Mutating an antibody Fv against a putative quinol monooxygenase from Bacillus

The target, a putative Bacillus quinol monooxygenase or possibly one domain of it: MIIIHAIFQVDPAKKQSFLEEIQPLLHGSREESGNVSYDLYKDTEKENVYTMVEVWKDGEAVASHNTSEHFTSFVRACL

The starting antibody Fv: VH: QVQLVESGGGVAQPGRSLRLSCAASGFNLNSYVIHWVRQAPGKGLEWVAGIMPIFSITYYTDSVKGRFTISRDNSRSTLYLDINSLRAEDTAVYYCARAELEGGHFATKLWGLGTLVTVSS VL: DIQVTQSPSSLSAFVGDRVTITCRASQGISSFLNWYQQKPGRAPKLLISSASSLERGVPSRFTASGSGTHFTLTISSLQPEDFATYYCQQNIFGFPPAFGGGTKVDIK

Backbone model:
């Protein structure tokens, strides 16, 4: 079991569009057979900080996730 | 030609602040992931901070969180690293570097020559 | 976070020798590993991306392979210009980028 905390500090002016763009990533990741959970949390004290808390069965599940369409599409949207 | 040029390094006392600059030429700074990578004398490479375009997502290594701020001024084609509360362990050559997406992860193909920050009393 | 560790930390070799450098990741990273070369007083240079893809202009004596957690960089016939320090690196979105500790290759 692998637990990942991915922290995003987001430009305040882009916060709403970031939250909209990340929705396909959330939904697609939860559909992966190796995913146990995939949830985005907002920091209660730091206005523009979000944490993705991910739980995966193993490292192969993480590797598969990193090549998935929903992941690569989100990365491209950030570029 | 495509290049990155760092400046702003120098000698500073512990607890003081310093701004490093990274001037980009030949490309649009807001189309790439840009990193700061440092190297202490005689030591290995350490990634410090990065900024993504579009949403301006910033991220930092744990040892600099709350002290360092990466930022970008697109009108000046310049990336900044604001280093506050300087410590002796921040002494290093600081490189500005451009990463590119390679299939599903990033690789860094363009590097500056580095700027030296020395923290001493 | 995903750490990468290199071995050996240093080696000495003759021109013409075959050398192999190993990088291990703290968890599976597919083929998402890069190799860099750094000569003294110079910025690093990307040699290999995605575990095995040679960058443009990199001599064919450099080869690399690996997947998952175990990766290697091999120089089949060491040349005078290959004496440098080599770093592996993962740079996967969602994780802080991480470099290995480096492998210094010295002339014997």
């Amino acid at each position: 079991m692998i637990i990942i905390h991915a922290i995003f500090q987001v430009d305040p002016a882009k916060k709403q569009s970031f939250l909209e763009e990340i929705q396909p990533l959330l939904h697609g990741s939860r559909e992966e057979s190796g995913n146990v959970s995939y949830d985005l949390y907002k920091d209660t004290e730091k206005e523009n900080v979000y944490t993705m808390v991910e739980v995966w069965k193993d490292g192969e599940a993480v590797a598969s996730h990193n090549t998935s369409e929903h992941f690569t599409s989100f990365v491209r949207a950030c570029l | 030609q495509v290049q990155l040029v760092e400046s702003g390094g120098g000698v500073a006392q512990p607890g003081r602040s310093l701004r490093l600059s990274c001037a980009a030429s030949g490309f649009n700074l807001n189309s790439y992931v840009i990193h700061w990578v440092r190297q202490a004398p005689g030591k290995g490479l350490e990634w410090v901070a990065g900024i993504m375009p579009i949403f301006s997502i910033t991220y930092y290594t744990d040892s600099v969180k709350g002290r360092f701020t990466i930022s970008r001024d697109n009108s000046r084609s310049t990336l900044y690293l604001d280093i506050n509360s300087l410590r002796a362990e921040d002494t290093a050559v600081y490189y500005c570097a451009r990463a590119e997406l390679e299939g599903g992860h990033f690789a860094t193909k363009l590097w500056g020559l580095g700027t030296l920050v020395t923290v001493s009393s | 976070d995903i750490q990468v560790t290199q071995s050996p930390s240093s080696l000495s070799a003759f021109v013409g020798d075959r050398v192999t450098i190993t990088c291990r990741a703290s968890q599976g990273i597919s083929s998402f590993l890069n190799w860099y070369q750094q000569k003294p007083g110079r910025a690093p240079k990307l040699l290999i991306s995605s575990a095995s893809s040679l960058e443009r202009g990199v001599p064919s004596r450099f080869t690399a392979s690996g997947s998952g957690t175990h990766f290697t960089l091999t120089i089949s016939s060491l040349q005078p210009e290959d004496f440098a320090t080599y770093y592996c690196q993962q740079n996967i979105f969602g994780f802080p980028p991480a470099f290995g500790g480096g492998t210094k290759v010295d002339i014997k």

We number each chain sequentially, not by an antibody scheme. The site combines target strand residues, including Ile4, Phe8 and Gln9, with helical surfaces around Phe18, Asn66 and Val75. At the start, CDR-H2 spans target Phe8 to Glu21 and the terminal Cys78 and Leu79, CDR-H3 rests on Val75 and Leu79, and the light chain reaches from Ile2 and Ile4 to the region of Asn66 and Phe71.

Every structure and outcome here is computed, and none is measured. Each step mutates the best design so far, which we call the template.

Step 1. We begin with heavy-chain I54H and I57V. Ile54 lies against target Cys78 and Leu79 and has a backbone hydrogen bond to Lys14, while Ile57 touches Phe8 and Phe18. The pair is computed to be unfavorable, and the template stays. No reliable pose emerges, so we have no new contacts to explain the result.

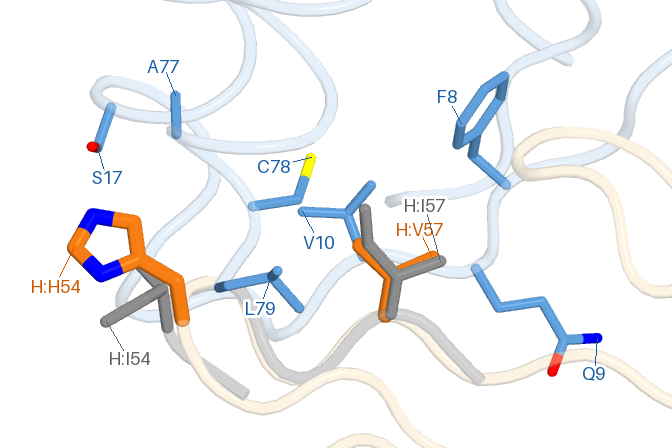
Heavy-chain I54H and I57V with target Phe8, Cys78 and Leu79; old side chains are gray, new ones orange and target residues blue. Each close-up shows one of several predicted models, with close polar atoms joined by dashes; the text goes by what most predictions agree on, which may be fewer bonds.

Step 2. Next come heavy-chain L101M and light-chain F93A. In CDR-H3, Leu101 contacts target Val75 and Leu79; in CDR-L3, Phe93 meets Phe8, Phe71, Phe74 and Val75. The modelled interface is essentially unchanged, and neither mutation is kept. Met101 retains the leucine's partners. Ala93 touches only Phe71 but adds a backbone hydrogen bond to Asn66, which may offset the missing ring.

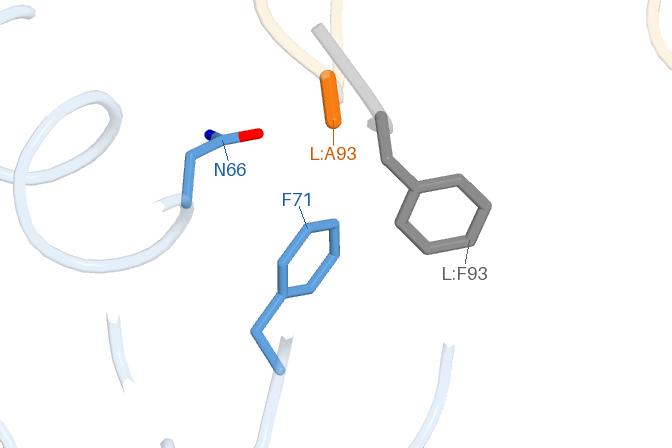
Light-chain F93A with target Asn66 and Phe71, the old binder laid onto the new pose.

Step 3. Here two rings are replaced, by heavy-chain F106A and light-chain F95H. Phe106 sits on target Val75 and Leu79, and Phe95 on Ile4. The modelled interface deteriorates, and we keep the template. The variant cannot be placed with confidence. Both mutations reduce hydrophobic surface facing nonpolar residues, a plausible cost that we cannot divide between them.

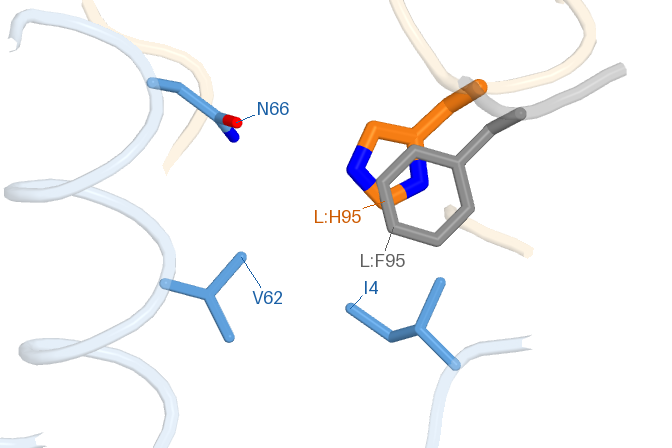
Light-chain F95H with target Ile4, Val62 and Asn66.

Step 4. Now heavy-chain I54H is paired with heavy-chain L101F. Ile54 touches target Lys14, Cys78 and Leu79, and Leu101 touches Val75 and Leu79. This combination is computed to be favorable and becomes the template. His54 keeps those partners and adds a backbone-to-backbone hydrogen bond with Cys78. Phe101 spreads over Phe71, Thr72, Val75 and Arg76, probably covering the helix more fully than leucine. Notice that I54H also appears in step 1, so its companion matters.

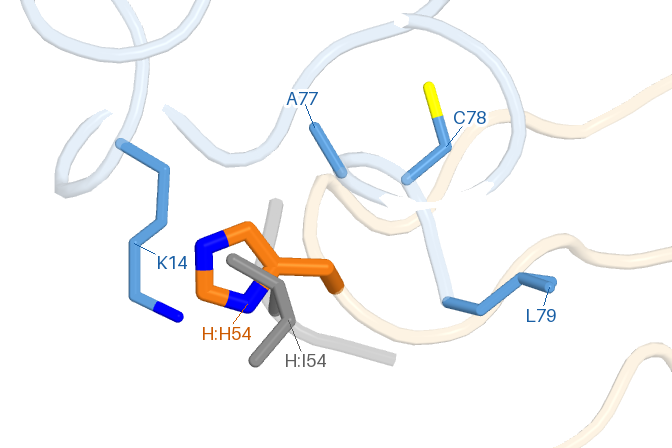
Heavy-chain I54H with target Lys14, Ala77, Cys78 and Leu79.

Step 5. Heavy-chain P53L and F55R both fall in CDR-H2. Pro53 touches target Leu79. Phe55 lies against Ser17, Phe18, Glu21 and Cys78, its backbone bonded to that of Asp11. The modelled interface deteriorates sharply, so both are discarded. Arg55 forms a salt bridge with Glu21 but otherwise keeps only Cys78, Leu53 finds no stable partner, and His54 loses its bond to Cys78. The charge pair apparently cannot repay the lost packing.

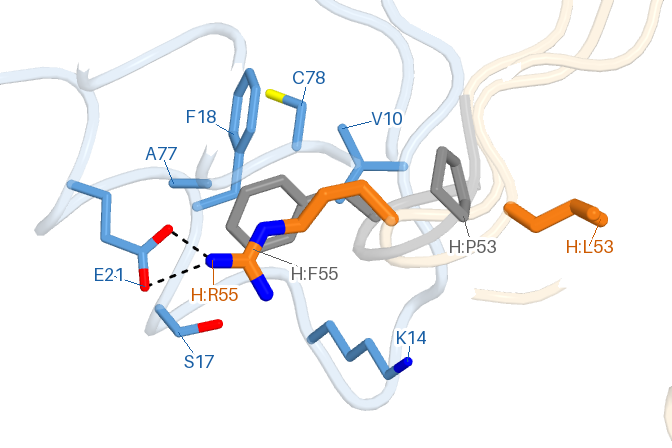
Heavy-chain F55R and P53L with target Phe18, Glu21 and Cys78.

Step 6. Take heavy-chain F55K and F106H. Phe55 covers the target patch around Phe18 and Cys78, and Phe106 now rests on Val75 alone. The result is computed to be strongly unfavorable, leaving the template in place. There is no trustworthy pose to inspect, though putting charged or polar groups against these largely nonpolar surfaces could be costly.

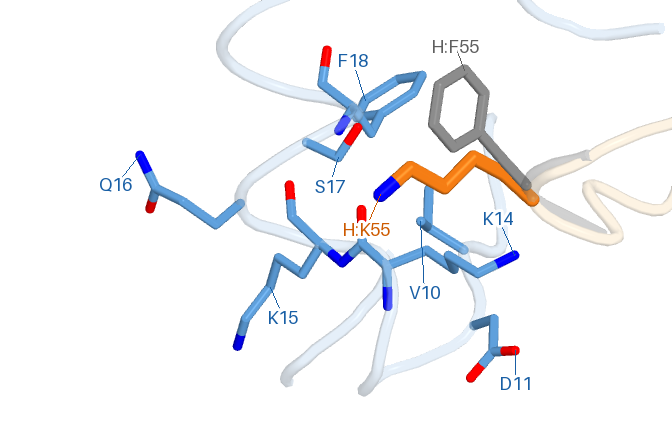
Heavy-chain F55K with target Asp11, Lys14 and Phe18, the variant laid onto the earlier design's pose.

Step 7. With heavy-chain F55L and F101Y, we alter the ring beside target Phe18 and the ring over Phe71, Thr72, Val75 and Arg76. The modelled interface deteriorates greatly, and neither is retained. Again the pose is uncertain. Leucine preserves hydrophobicity and tyrosine preserves the ring, so shape or the added hydroxyl might matter, but we have no contacts to decide.

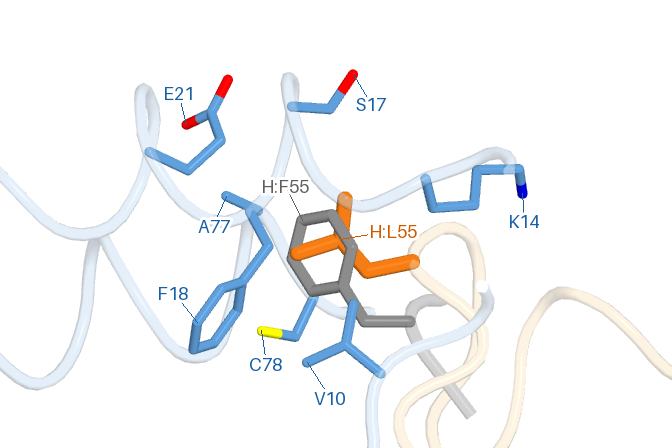
Heavy-chain F55L with target Ser17, Phe18, Glu21 and Cys78.

Step 8. Heavy-chain F55V comes with light-chain F32M. Phe55 spans target Ser17, Phe18, Glu21 and Cys78, while Phe32, in CDR-L1, touches Ala63, Asn66 and Thr67. Together they are computed to be unfavorable, and the template stands. Val55 reaches only Phe18 and Cys78, Met32 gives up Thr67, and heavy-chain Phe106 leaves Val75. Thinner coverage is the likely reason.

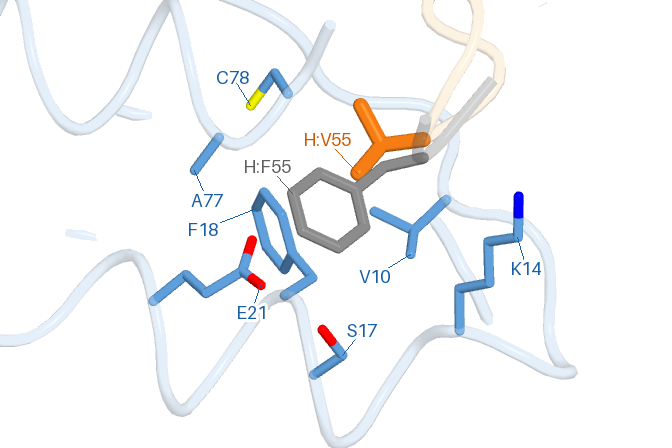
Heavy-chain F55V with target Phe18, Glu21 and Cys78.

Step 9. We turn to CDR-L3, with light-chain I92L and G94P. Ile92 just grazes target Asn66, and Gly94 scarcely reaches Ile4 and Ala6. The modelled interface improves, and both enter the template. Leu92 settles on Val62 and Pro94 on Ile4 and Ala6. Between them, Phe93 gains a backbone hydrogen bond to Asn66 while releasing Phe8 and Val75. The new nonpolar packing probably helps, and proline may also steady the loop.

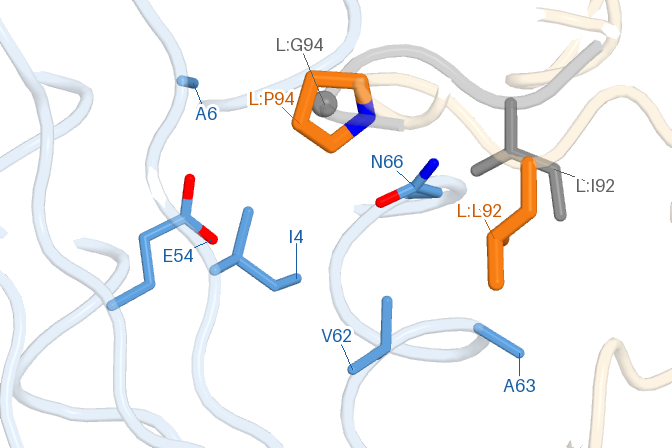
Light-chain G94P and I92L with target Ile4, Ala6, Val62 and Asn66.

Step 10. Consider heavy-chain F55I and F101W. Phe55 now touches target Lys14 as well as its earlier partners, and Phe101 lies along Phe71 to Arg76. The computed effect is very unfavorable, so we move on without them. Ile55 contacts Phe18, Phe74 and Cys78 but leaves Lys14, Ser17 and Glu21. Trp101 gains Asn66 at the expense of Thr72 and Arg76, and His54 loses its hydrogen bonds. The altered shapes seem to unsettle both loops.

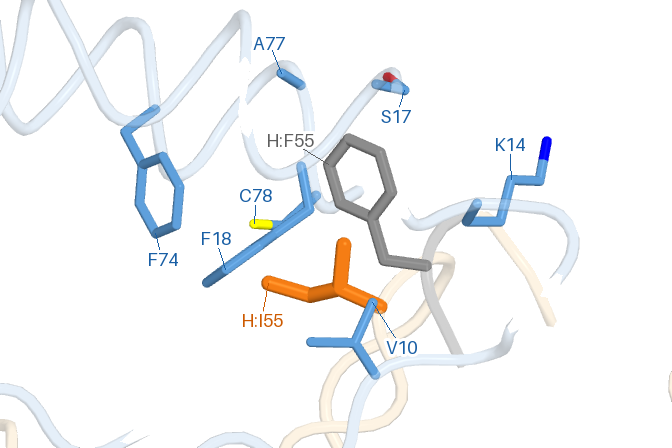
Heavy-chain F55I with target Phe18, Phe74 and Cys78.

Step 11. Next are heavy-chain H54L and light-chain L92I. His54 has backbone bonds to target Lys14 and Cys78 and packs against Cys78 and Leu79; Leu92 touches Val62. The modelled interface deteriorates markedly, and the template is unchanged. Leu54 keeps the bonds but loses Leu79, while Ile92 leaves Val62 and merely brushes Asn66. These modest shifts do not fully explain so large an effect.

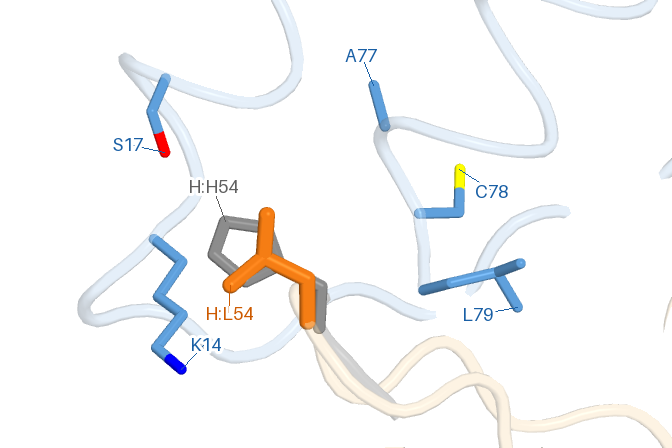
Heavy-chain H54L with target Lys14, Cys78 and Leu79.

Step 12. Heavy-chain G104D changes a CDR-H3 glycine at the fringe of target Asn66 and Thr72, and light-chain L92G changes the leucine on Val62. This is computed to be highly unfavorable and is set aside. Asp104 remains peripheral, Gly92 makes no lasting contact, and light-chain Phe93 loses its bond to Asn66. As in step 11, losing Leu92 may contribute, and so may a carboxylate with no clear partner.

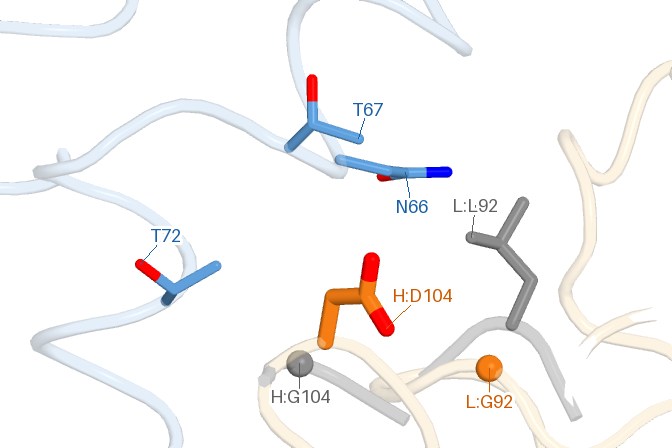
Light-chain L92G and heavy-chain G104D with target Asn66, Thr67 and Thr72, the old binder laid onto the new pose.

Step 13. Now we make heavy-chain F55M and light-chain Q27E. Phe55 covers the target helix from Lys14 to Glu21, plus Cys78, while Gln27 in CDR-L1 hardly touches Ile2. The modelled interface deteriorates, so the template remains. Met55 shifts to Phe8, Phe18, Phe74 and Cys78, its backbone bonding to Gln9 instead of Asp11. Glu27 bonds to the Gly59 backbone. However, heavy-chain Met52 leaves Cys78 and His54 leaves Lys14 and Leu79, losses that may outweigh the gains.

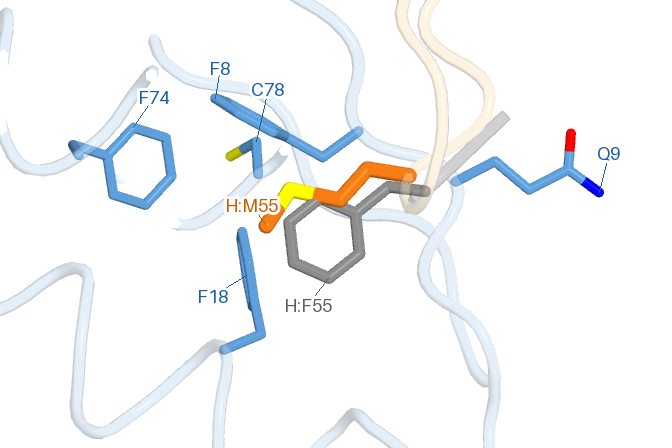
Heavy-chain F55M with target Phe8, Gln9, Phe18, Phe74 and Cys78, the old binder laid onto the new pose.

Step 14. Heavy-chain H105L is joined by light-chain F95L. His105, in CDR-H3, only skims target Thr67, and Phe95 sits on Ile4. The pair is computed to be favorable, and we carry both forward. Leu105 has no consistent target contact, and Leu95 stays on Ile4. Light-chain Ile2 and Gln27 now pack against target Ile2, and Gln27 bonds to the Gly59 backbone. The benefit may be indirect, with the light chain seating more closely.

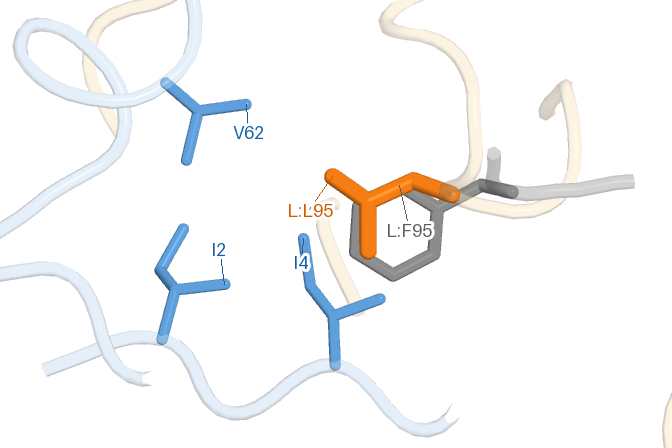
Light-chain F95L with target Ile2, Ile4 and Val62.

Step 15. Back in CDR-H2, we make heavy-chain S56T and I57F. Ser56 barely reaches target Gln9 and Asp11, and Ile57 touches Phe8. The modelled interface improves, giving a new template. Thr56 packs against Gln9 and pairs with its backbone, while Phe57 covers Ala6 and Phe8. Phe55 gains Phe74, although the backbone bonds from Phe55 to Asp11 and His54 to Cys78 disappear. A closer fit along the strand probably more than compensates.

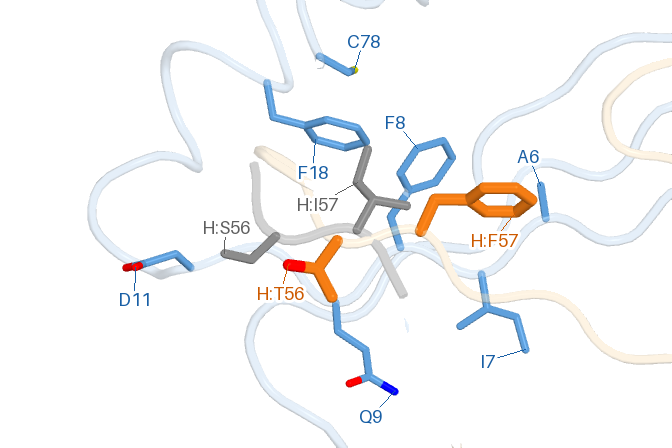
Heavy-chain I57F and S56T with target Ala6, Phe8, Gln9 and Asp11.

Step 16. Here the mutations are heavy-chain F55Q and light-chain P94S. Phe55 contacts target Lys14, Ser17, Phe18, Glu21, Phe74 and Cys78, and Pro94 contacts Ile4. The change is computed to be strongly unfavorable and is not kept. Gln55 retains only Phe18 and Cys78, Ser94 trades Ile4 for a hydrogen bond to Asn66, and heavy-chain His54 leaves Lys14. Polar side chains appear to be poor substitutes for this packing.

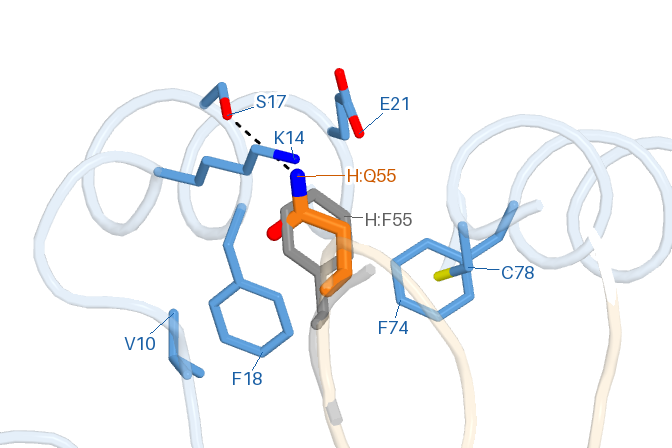
Heavy-chain F55Q with target Phe18, Phe74 and Cys78.

The best design overall is the template from step 15: VH: QVQLVESGGGVAQPGRSLRLSCAASGFNLNSYVIHWVRQAPGKGLEWVAGIMPHFTFTYYTDSVKGRFTISRDNSRSTLYLDINSLRAEDTAVYYCARAEFEGGLFATKLWGLGTLVTVSS VL: DIQVTQSPSSLSAFVGDRVTITCRASQGISSFLNWYQQKPGRAPKLLISSASSLERGVPSRFTASGSGTHFTLTISSLQPEDFATYYCQQNLFPLPPAFGGGTKVDIK

It carries heavy-chain I54H, S56T, I57F, L101F and H105L, and light-chain I92L, G94P and F95L. Its modelled interface is confidently predicted and greatly improved over the start.

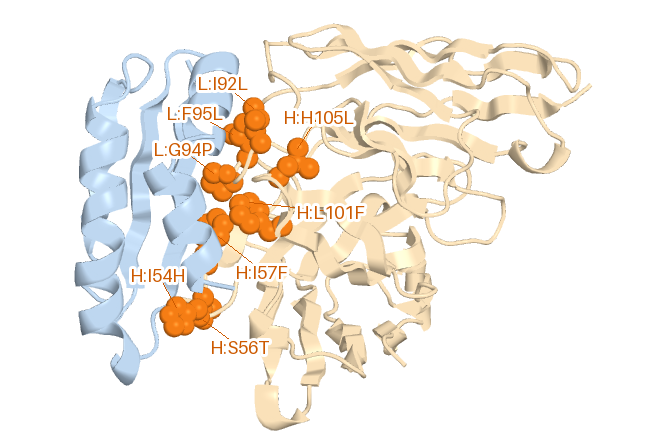
The final complex, with the target pale blue, the binder pale orange and side chains that differ from the start as orange spheres.

So what does this target want? Mutations come in pairs, so each preference is an inference. The predictions most consistently favor phenylalanine at heavy-chain 55, between target Phe18 and Cys78: every variant replacing it, whether with a charged, polar or aliphatic residue, is computed to be unfavorable. Around it they favor His54 by Lys14 and Cys78, Thr56 along Gln9, and Phe57 over Ala6 and Phe8. In CDR-H3 they favor phenylalanines at 101 and 106, against Val75.

On the light chain, the predictions favor moderately sized nonpolar residues, Leu92 on target Val62 and Pro94 and Leu95 on Ile4, with Phe32 over Ala63, Asn66 and Thr67. The ring at 93 looks less essential. They disfavor variants with tyrosine or tryptophan at heavy-chain 101, alanine or histidine at heavy-chain 106, or isoleucine or glycine in place of light-chain Leu92. Above all, they argue against giving up broad, well-fitted packing for an isolated salt bridge or side-chain hydrogen bond.